The target was an AraC effector-binding domain-containing protein from Vibrionaceae, possibly a single domain of it, and the binder was a nanobody of 124 residues.

Target sequence: MDVKQTTLGTVLCIRKHLTLPEVGHVSQDCCSAILDIIDRSALTVTGPWHFVSYGLPDDTESEFEIEFCLPVVGDGPEALAHQAEYHTLPAFRCATRQYSGELSGLFEHGYRPLLEAIKAEGYELTGESREVYHQWFGPGSADNVIEIQFGIRDAD

Starting design: EVQLVESGGGLVQPGGSLRLSCAASGRTFRGFSMGWYRQAPGKGRELVAGIDVLTGITGYADSVKGRFTISRDNAKNTLYLQMNSLRPEDTAVYYCAFTGPPLLYRYGDAYIYWGQGTLVTVSS

A model of the two together, with the target as the first chain:
């Protein structure tokens, strides 16, 4: 587990409220829309996809807020289609762990050790979490590289 | 809809080379990773080579590292697999696949589009 403060600068993002089973088809639509905007503009991608969750649930029925974010720089249109927004994410203090492997191992080898370490260090969770997809080859690839980030604050 | 059509398969001697192509058409589904899979007789499909579309980073199965090269041509919307130093063990039906964007850890089904396949036979 590492603790760091991240700043992404400007992201192009789409915000949705959904349940975990809905993420697959919603992310397909949202991420495709973001890339279409970039393809038609002078924007340049500066980093990987960031899926930013607020109140990430552990069940399939609870709705939560998610932002599908892609860091960008350059001259883009002031008005965006598809409910997309330019956003500057605030400074984000997080506990993080990088996981490499199939998506099916992400919980046991990513989330579980990270959450245990956060608890052992006595941090409080802010409710914001992120998955950062440094490498993505599909859910069954051993070569995915995914960083999990939980927002933290010190307990007094 | 995305339609994927593979070509370039055939019969080749051990040590030979082939170049597979995968032409993609349609735009309802945008690939976020692209890959070549193969299925040998009596076995399941295995990922042979992949590209992360956003980063351009490539990955290879250990059995093909140094012999196979995956590449793409965005202008032609085409994925390639250059196969060198072919071995009889490389005999399989080769499929290209486009995969949807990343999923959260508690995910539903990933969208995977498959081509129809092209046969590669390596025999002396």
């Amino acid at each position: 587990m590492d603790v760091k403060q991240t700043t992404l600068g400007t992201v192009l993002c789409i915000r949705k409220h959904l349940t975990l089973p809905e993420v697959g088809h919603v992310s397909q639509d949202c991420c495709s829309a973001i890339l279409d905007i970039i393809d038609r503009s002078a924007l340049t991608v500066t980093g990987p996809w960031h899926f930013v969750s607020y109140g990430l649930p552990d069940d399939t029925e609870s709705e939560f807020e998610i932002e599908f974010c892609l860091p960008v720089v350059g001259d883009g249109p002031e008005a965006l289609a598809h409910q997309a927004e330019y956003h500057t994410l605030p400074a984000f203090r997080c506990a993080t762990r990088q996981y490499s492997g199939e998506l099916s191992g992400l919980f046991e080898h990513g989330y579980r050790p990270l959450l245990e370490a956060i608890k052992a260090e006595g941090y409080e969770l802010t409710g914001e979490s992120r998955e950062v997809y440094h490498q993505w080859f599909g859910p069954g690839s051993a070569d995915n590289v995914i960083e999990i980030q939980f927002g933290i604050r010190d307990a007094d | 809809e995305v339609q994927l059509v593979e070509s370039g398969g055939g019969l080749v001697q051990p040590g030979g080379s082939l170049r597979l192509s995968c032409a993609a058409s349609g735009r309802t589904f945008r690939g976020f990773s692209m890959g070549w899979y193969r299925q040998a007789p009596g076995k399941g499909r295995e990922l042979v080579a992949g590209i992360d579309v956003l980063t351009g980073i490539t990955g290879y199965a250990d059995s093909v590292k140094g012999r196979f090269t995956i590449s793409r041509d965005n202008a032609k919307n085409t994925l390639y697999l250059q196969m060198n130093s072919l071995r009889p063990e490389d005999t399989a039906v080769y499929y290209c696949a486009f995969t949807g964007p990343p999923l959260l850890y508690r995910y539903g089904d990933a969208y995977i589009y498959w081509g129809q396949g092209t046969l590669v036979t390596v025999s002396s």

Residues are numbered sequentially along each chain, not by an antibody scheme. All structures and effects on binding are computed estimates, untested by experiment.

In the starting design, the binder's CDR1 lay along a target helix, where its R30 formed salt bridges with D36 and D39. In CDR2, L54 rested on the target's P48, W49 and L70. CDR3 reached the target's L20 and L56, and all three loops met the target's W136. Each new design was built from, and compared with, the best so far, called the reference.

The first design combined R30E, L54N and P102L, and its predicted affinity sank far below the reference. No reliable pose emerged, so any explanation rests on the old contacts. Glutamate would bring a negative charge toward the target's D36 and D39, asparagine would put a polar group on a hydrophobic patch, and leucine would replace a rigid ring nestled against the target's Y133 and W136. Any of these could have been responsible.

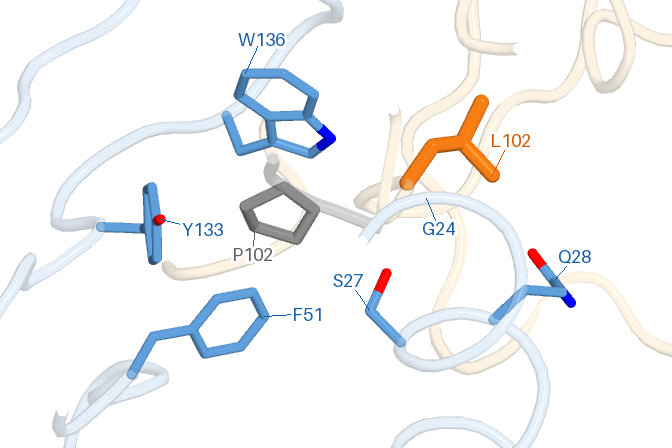
P102L near the target's Y133 and W136, with the variant laid onto the earlier pose, the old side chain in gray, the new one in orange and target residues in blue. Only one of the repeated predictions is pictured each time, with dashes for its possible hydrogen bonds; the text goes by what most predictions agree on, which may be fewer bonds.

Introduced together into CDR3, G100R and P101E were predicted to impair binding severely. This design could not be placed with confidence either. The binder's G100 had hydrogen-bonded through its backbone to the target's W136, while P101 lay against S27. Long, charged side chains may not have fitted so close to the target.

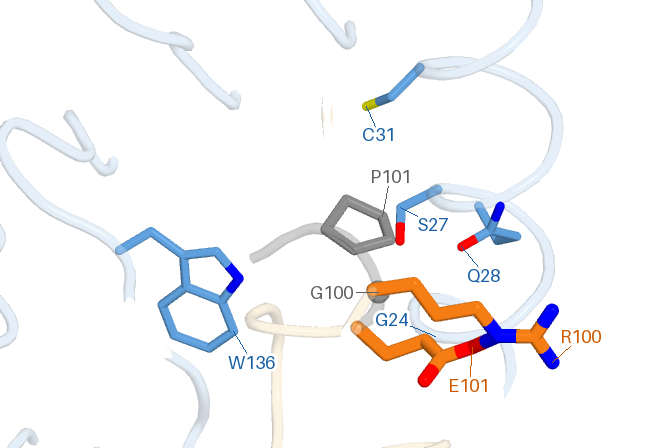
G100R and P101E, laid onto the earlier pose, near the target's S27, Q28 and W136.

With I112A in CDR3, modelled engagement of the target improved, and this design became the reference. Neither isoleucine nor alanine made steady contact, but hydrogen bonds appeared elsewhere: from the binder's F32 backbone to the target's Q28, and from its S33 and T99 to W136. S33 lost its packing on the target's F137. The smaller side chain perhaps let the loops settle differently.

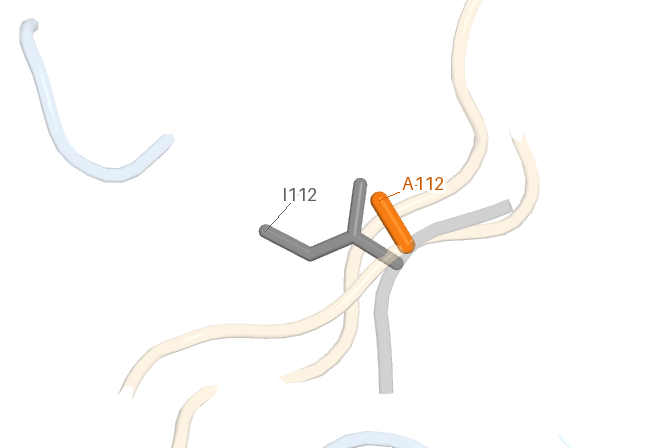
I112A, with the old binder laid onto the new pose and no target residue close enough to draw.

The design containing T99Q was expected to bind more loosely. This CDR3 threonine had hydrogen-bonded to the target's W136, whereas glutamine lay against P139 instead. Both are polar, but the longer side chain probably carried its polar end past its partner.

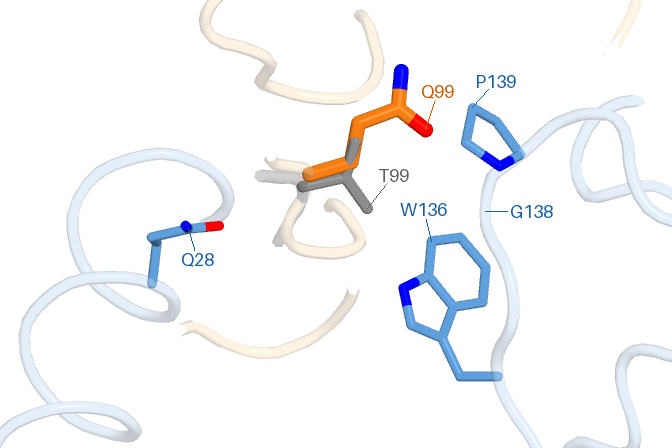
T99Q beside the target's W136, G138 and P139.

With L103I and Y111K, predicted affinity fell well below the reference. The binder's L103 had packed among the target's L20, V23, L56, F64 and E131, but isoleucine met G24 and the target's own L103. Binder position 111 traded tyrosine's contact with H25 for lysine's packing and backbone hydrogen bond at Q28. The pose shifted, and the binder's F32 lost contact with W49 and F51. Isoleucine branches nearer the backbone and may have suited the hydrophobic site poorly, although the lysine could also have caused the shift.

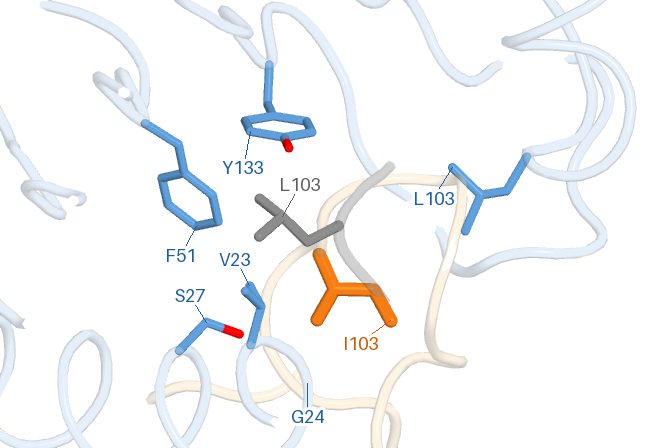
L103I near the target's V23, G24 and L103, with the old binder laid onto the new pose.

G59F and Y113F together were predicted to weaken binding. In CDR2, the new phenylalanine packed on the target's F137 and D143, where glycine had only brushed F137. In CDR3, Y113 had lain on the target's H25 and Q28 and hydrogen-bonded to D29; without its hydroxyl, the ring merely grazed Q28. The binder's S33 also lost its bond to W136. These losses plausibly outweighed the added packing.

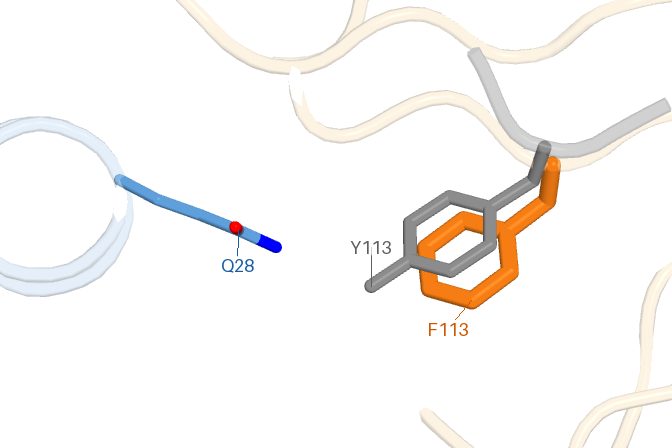
Y113F beside the target's Q28, with the old binder laid onto the new pose.

Pairing L54A with Y113W sharply reduced computed engagement. The binder's L54 had covered the target's V45, P48, W49 and L70, of which alanine reached only W49. Tryptophan scarcely met the target's Q28 and did not keep tyrosine's bond to D29. The pose moved, giving CDR3 some new contacts but taking the binder's F32 away from W49 and F51. Either mutation may have removed an anchor.

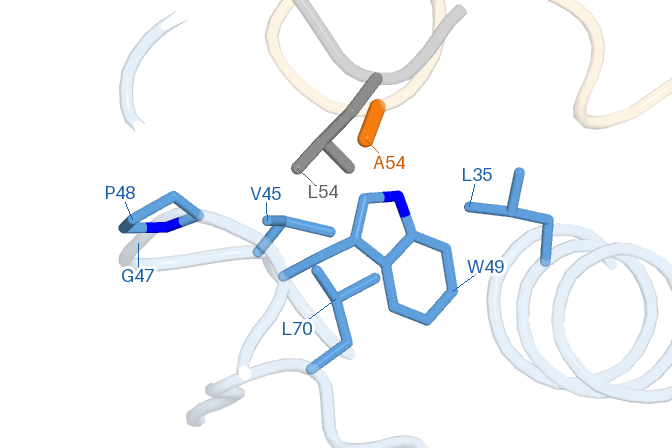
L54A facing the target's V45, P48, W49 and L70.

The design carrying R106F in CDR3 was predicted to bind less tightly. Arginine and phenylalanine both packed on the target's F107, and the binder's S33 regained contact with F137, so the contacts did not explain the decline.

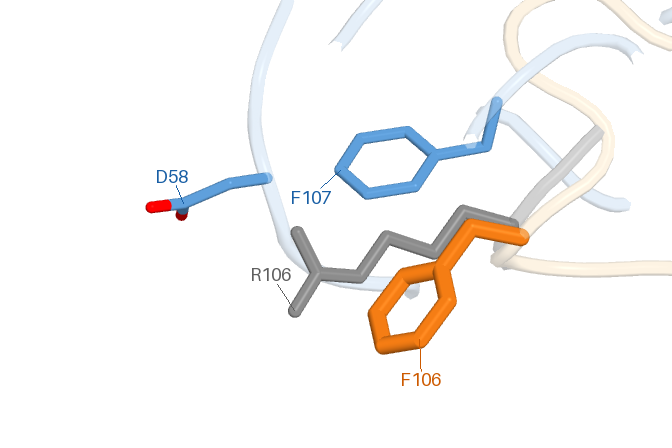
R106F near the target's D58 and F107.

The Y105F design's predicted affinity dropped below the reference. This CDR3 tyrosine had packed on the target's L103, S104 and L106, and phenylalanine no longer reached L106. Farther away, the binder lost the bonds from T99 to W136 and from Y113 to D29, and the contact of its Y111 with H25. Removing the hydroxyl may have unsettled the wider loop.

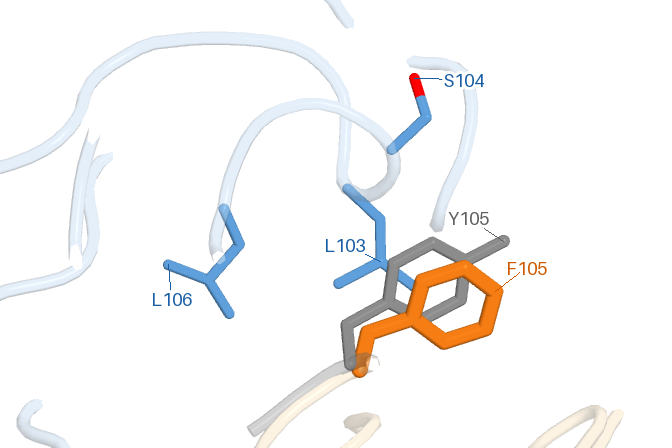
Y105F beside the target's L103, S104 and L106.

Together, L54F, F98M and Y113G were predicted to impair binding heavily. No dependable pose was obtained. Phenylalanine may have crowded the patch around the target's W49, and glycine removed the side chain that had bonded to D29. The binder's F98 had made only marginal contact with Q28, but the three effects could not be separated.

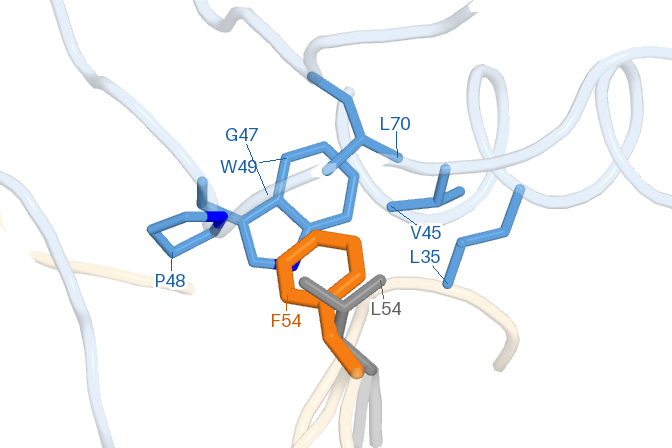
L54F, laid onto the earlier pose, near the target's P48, W49 and L70.

With Y105S, modelled engagement was comparable to the reference, which was retained. Serine packed less widely than tyrosine but hydrogen-bonded to the backbone of the target's L103. The binder's L104 and Y107 lost contact with L56 and D59, respectively. The new bond may have offset these losses. Taken with Y105F, this suggested that a hydroxyl mattered more here than a ring.

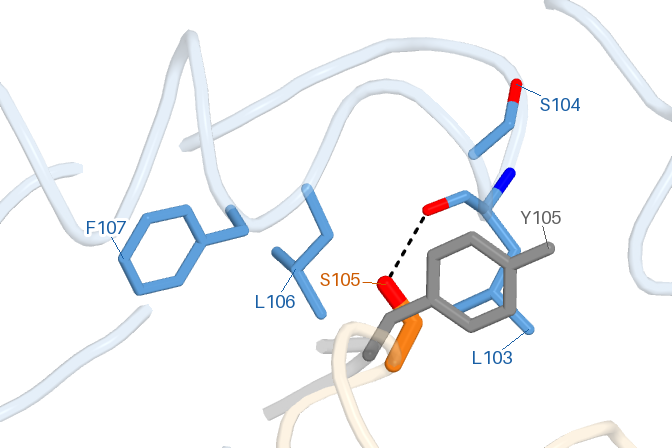
Y105S beside the target's L103, S104, L106 and F107.

The design containing T28S and I57N was expected to bind more tightly and became the reference. In CDR1, threonine had only skimmed the target's S32 and D36, whereas serine hydrogen-bonded to S32. In CDR2, asparagine kept isoleucine's packing on the target's F137. The new bond was a plausible contributor, though neither mutation was tried alone.

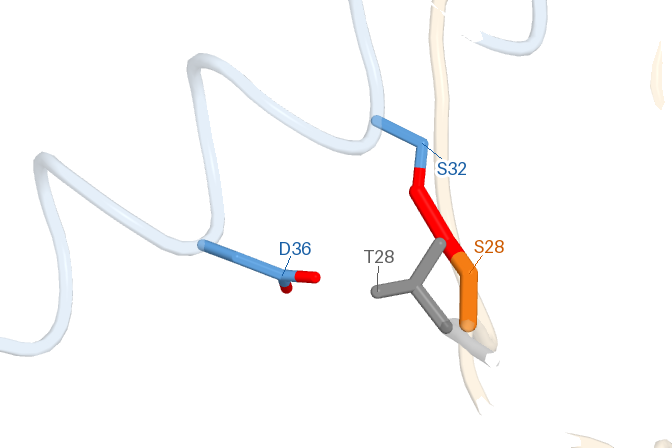
T28S near the target's S32 and D36.

With F32I, G59Y and P101G, predicted affinity rose above the reference, and all three were carried forward. The binder's I32 kept phenylalanine's packing on the target's C31, F51 and W136, but not its contacts with Q28, W49 and Y133. Y59 spread over the target's F137, S141 and D143. G101 exchanged proline's packing on F51, Y133 and W136 for a backbone hydrogen bond to S27. Elsewhere, the binder's R30 gained a salt bridge to D36 and its N57 a hydrogen bond to Q135. Smaller residues in the centre and a larger one at the edge may have seated the binder better as a set.

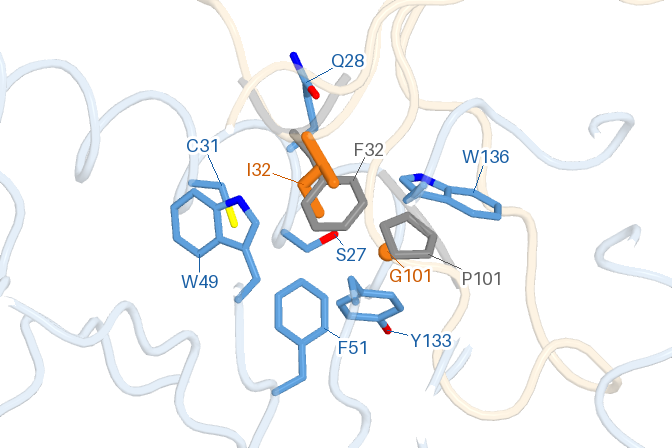
F32I and P101G among the target's S27, C31, F51, Y133 and W136.

On its own, G101W was predicted to weaken binding greatly. Tryptophan packed on the target's F51, Y133 and W136 and hydrogen-bonded to Y133, but the backbone bond to S27 disappeared. Added contacts can mislead: the bulky ring probably cost CDR3 a close fit that glycine had allowed.

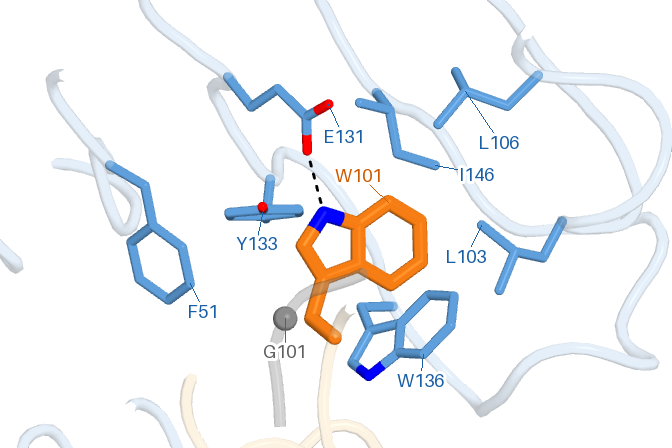
G101W among the target's F51, Y133 and W136.

F29M in CDR1 left modelled engagement about level, and the reference stood. Phenylalanine had lightly touched the target's Q28 and S32, while methionine packed on Q28, and the binder's D52 gained packing on W136. This peripheral position seemed to accept either hydrophobic side chain.

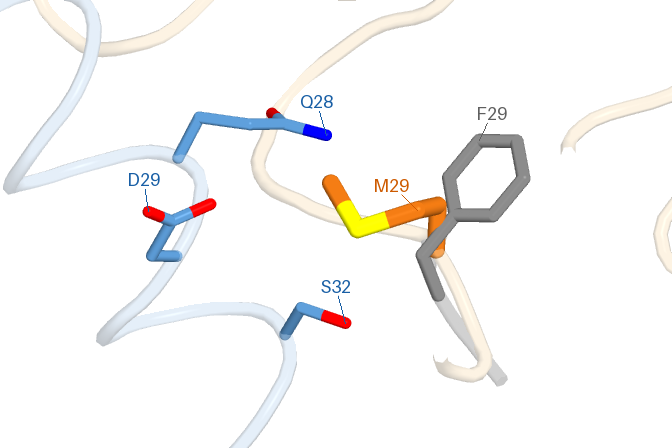
F29M near the target's Q28, D29 and S32.

The best design overall carried T28S, F32I, I57N, G59Y, P101G and I112A. Its interface was modelled with confidence, and it was predicted to bind far better than the start.

Final design: EVQLVESGGGLVQPGGSLRLSCAASGRSFRGISMGWYRQAPGKGRELVAGIDVLTGNTYYADSVKGRFTISRDNAKNTLYLQMNSLRPEDTAVYYCAFTGGPLLYRYGDAYAYWGQGTLVTVSS

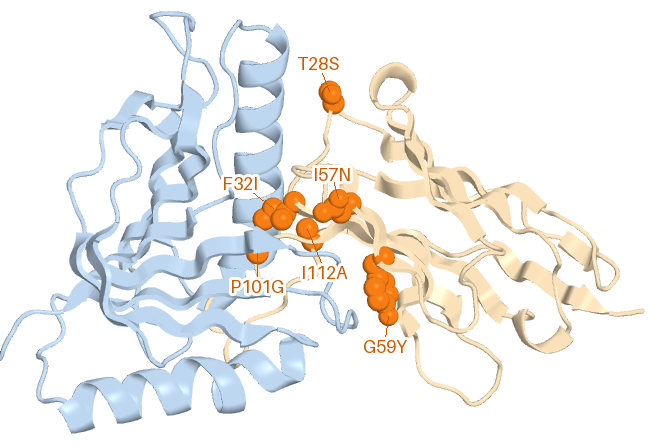
The final complex, with the target in pale blue, the binder in pale orange and side chains that differ from the start as orange spheres.

The predictions favored a binder that closely surrounded the target's W136, using hydrophobic I32 and P102 for packing and short, polar S33 and T99 for hydrogen bonds. Glycines at binder positions 100 and 101 let the backbone bond to W136 and S27. Around this centre, the favored design kept leucine at 54 for the target's W49 patch, leucines at 103 and 104 for the L20 and L56 site, arginine at 30 for D36 and D39, and tyrosine at 113 for D29. Its N57 and Y59 covered the target's F137. Many of these preferences were inferred from contacts or grouped mutations.

Single mutations gave firmer guidance. The predictions favored alanine over isoleucine at binder position 112, and tyrosine or serine at 105, while arguing against tryptophan at 101, glutamine at 99 and phenylalanine at 105 or 106. Less directly, they discouraged charged residues at 100 and 101, an acidic one at 30, and replacing the binder's L54, L103 or Y113.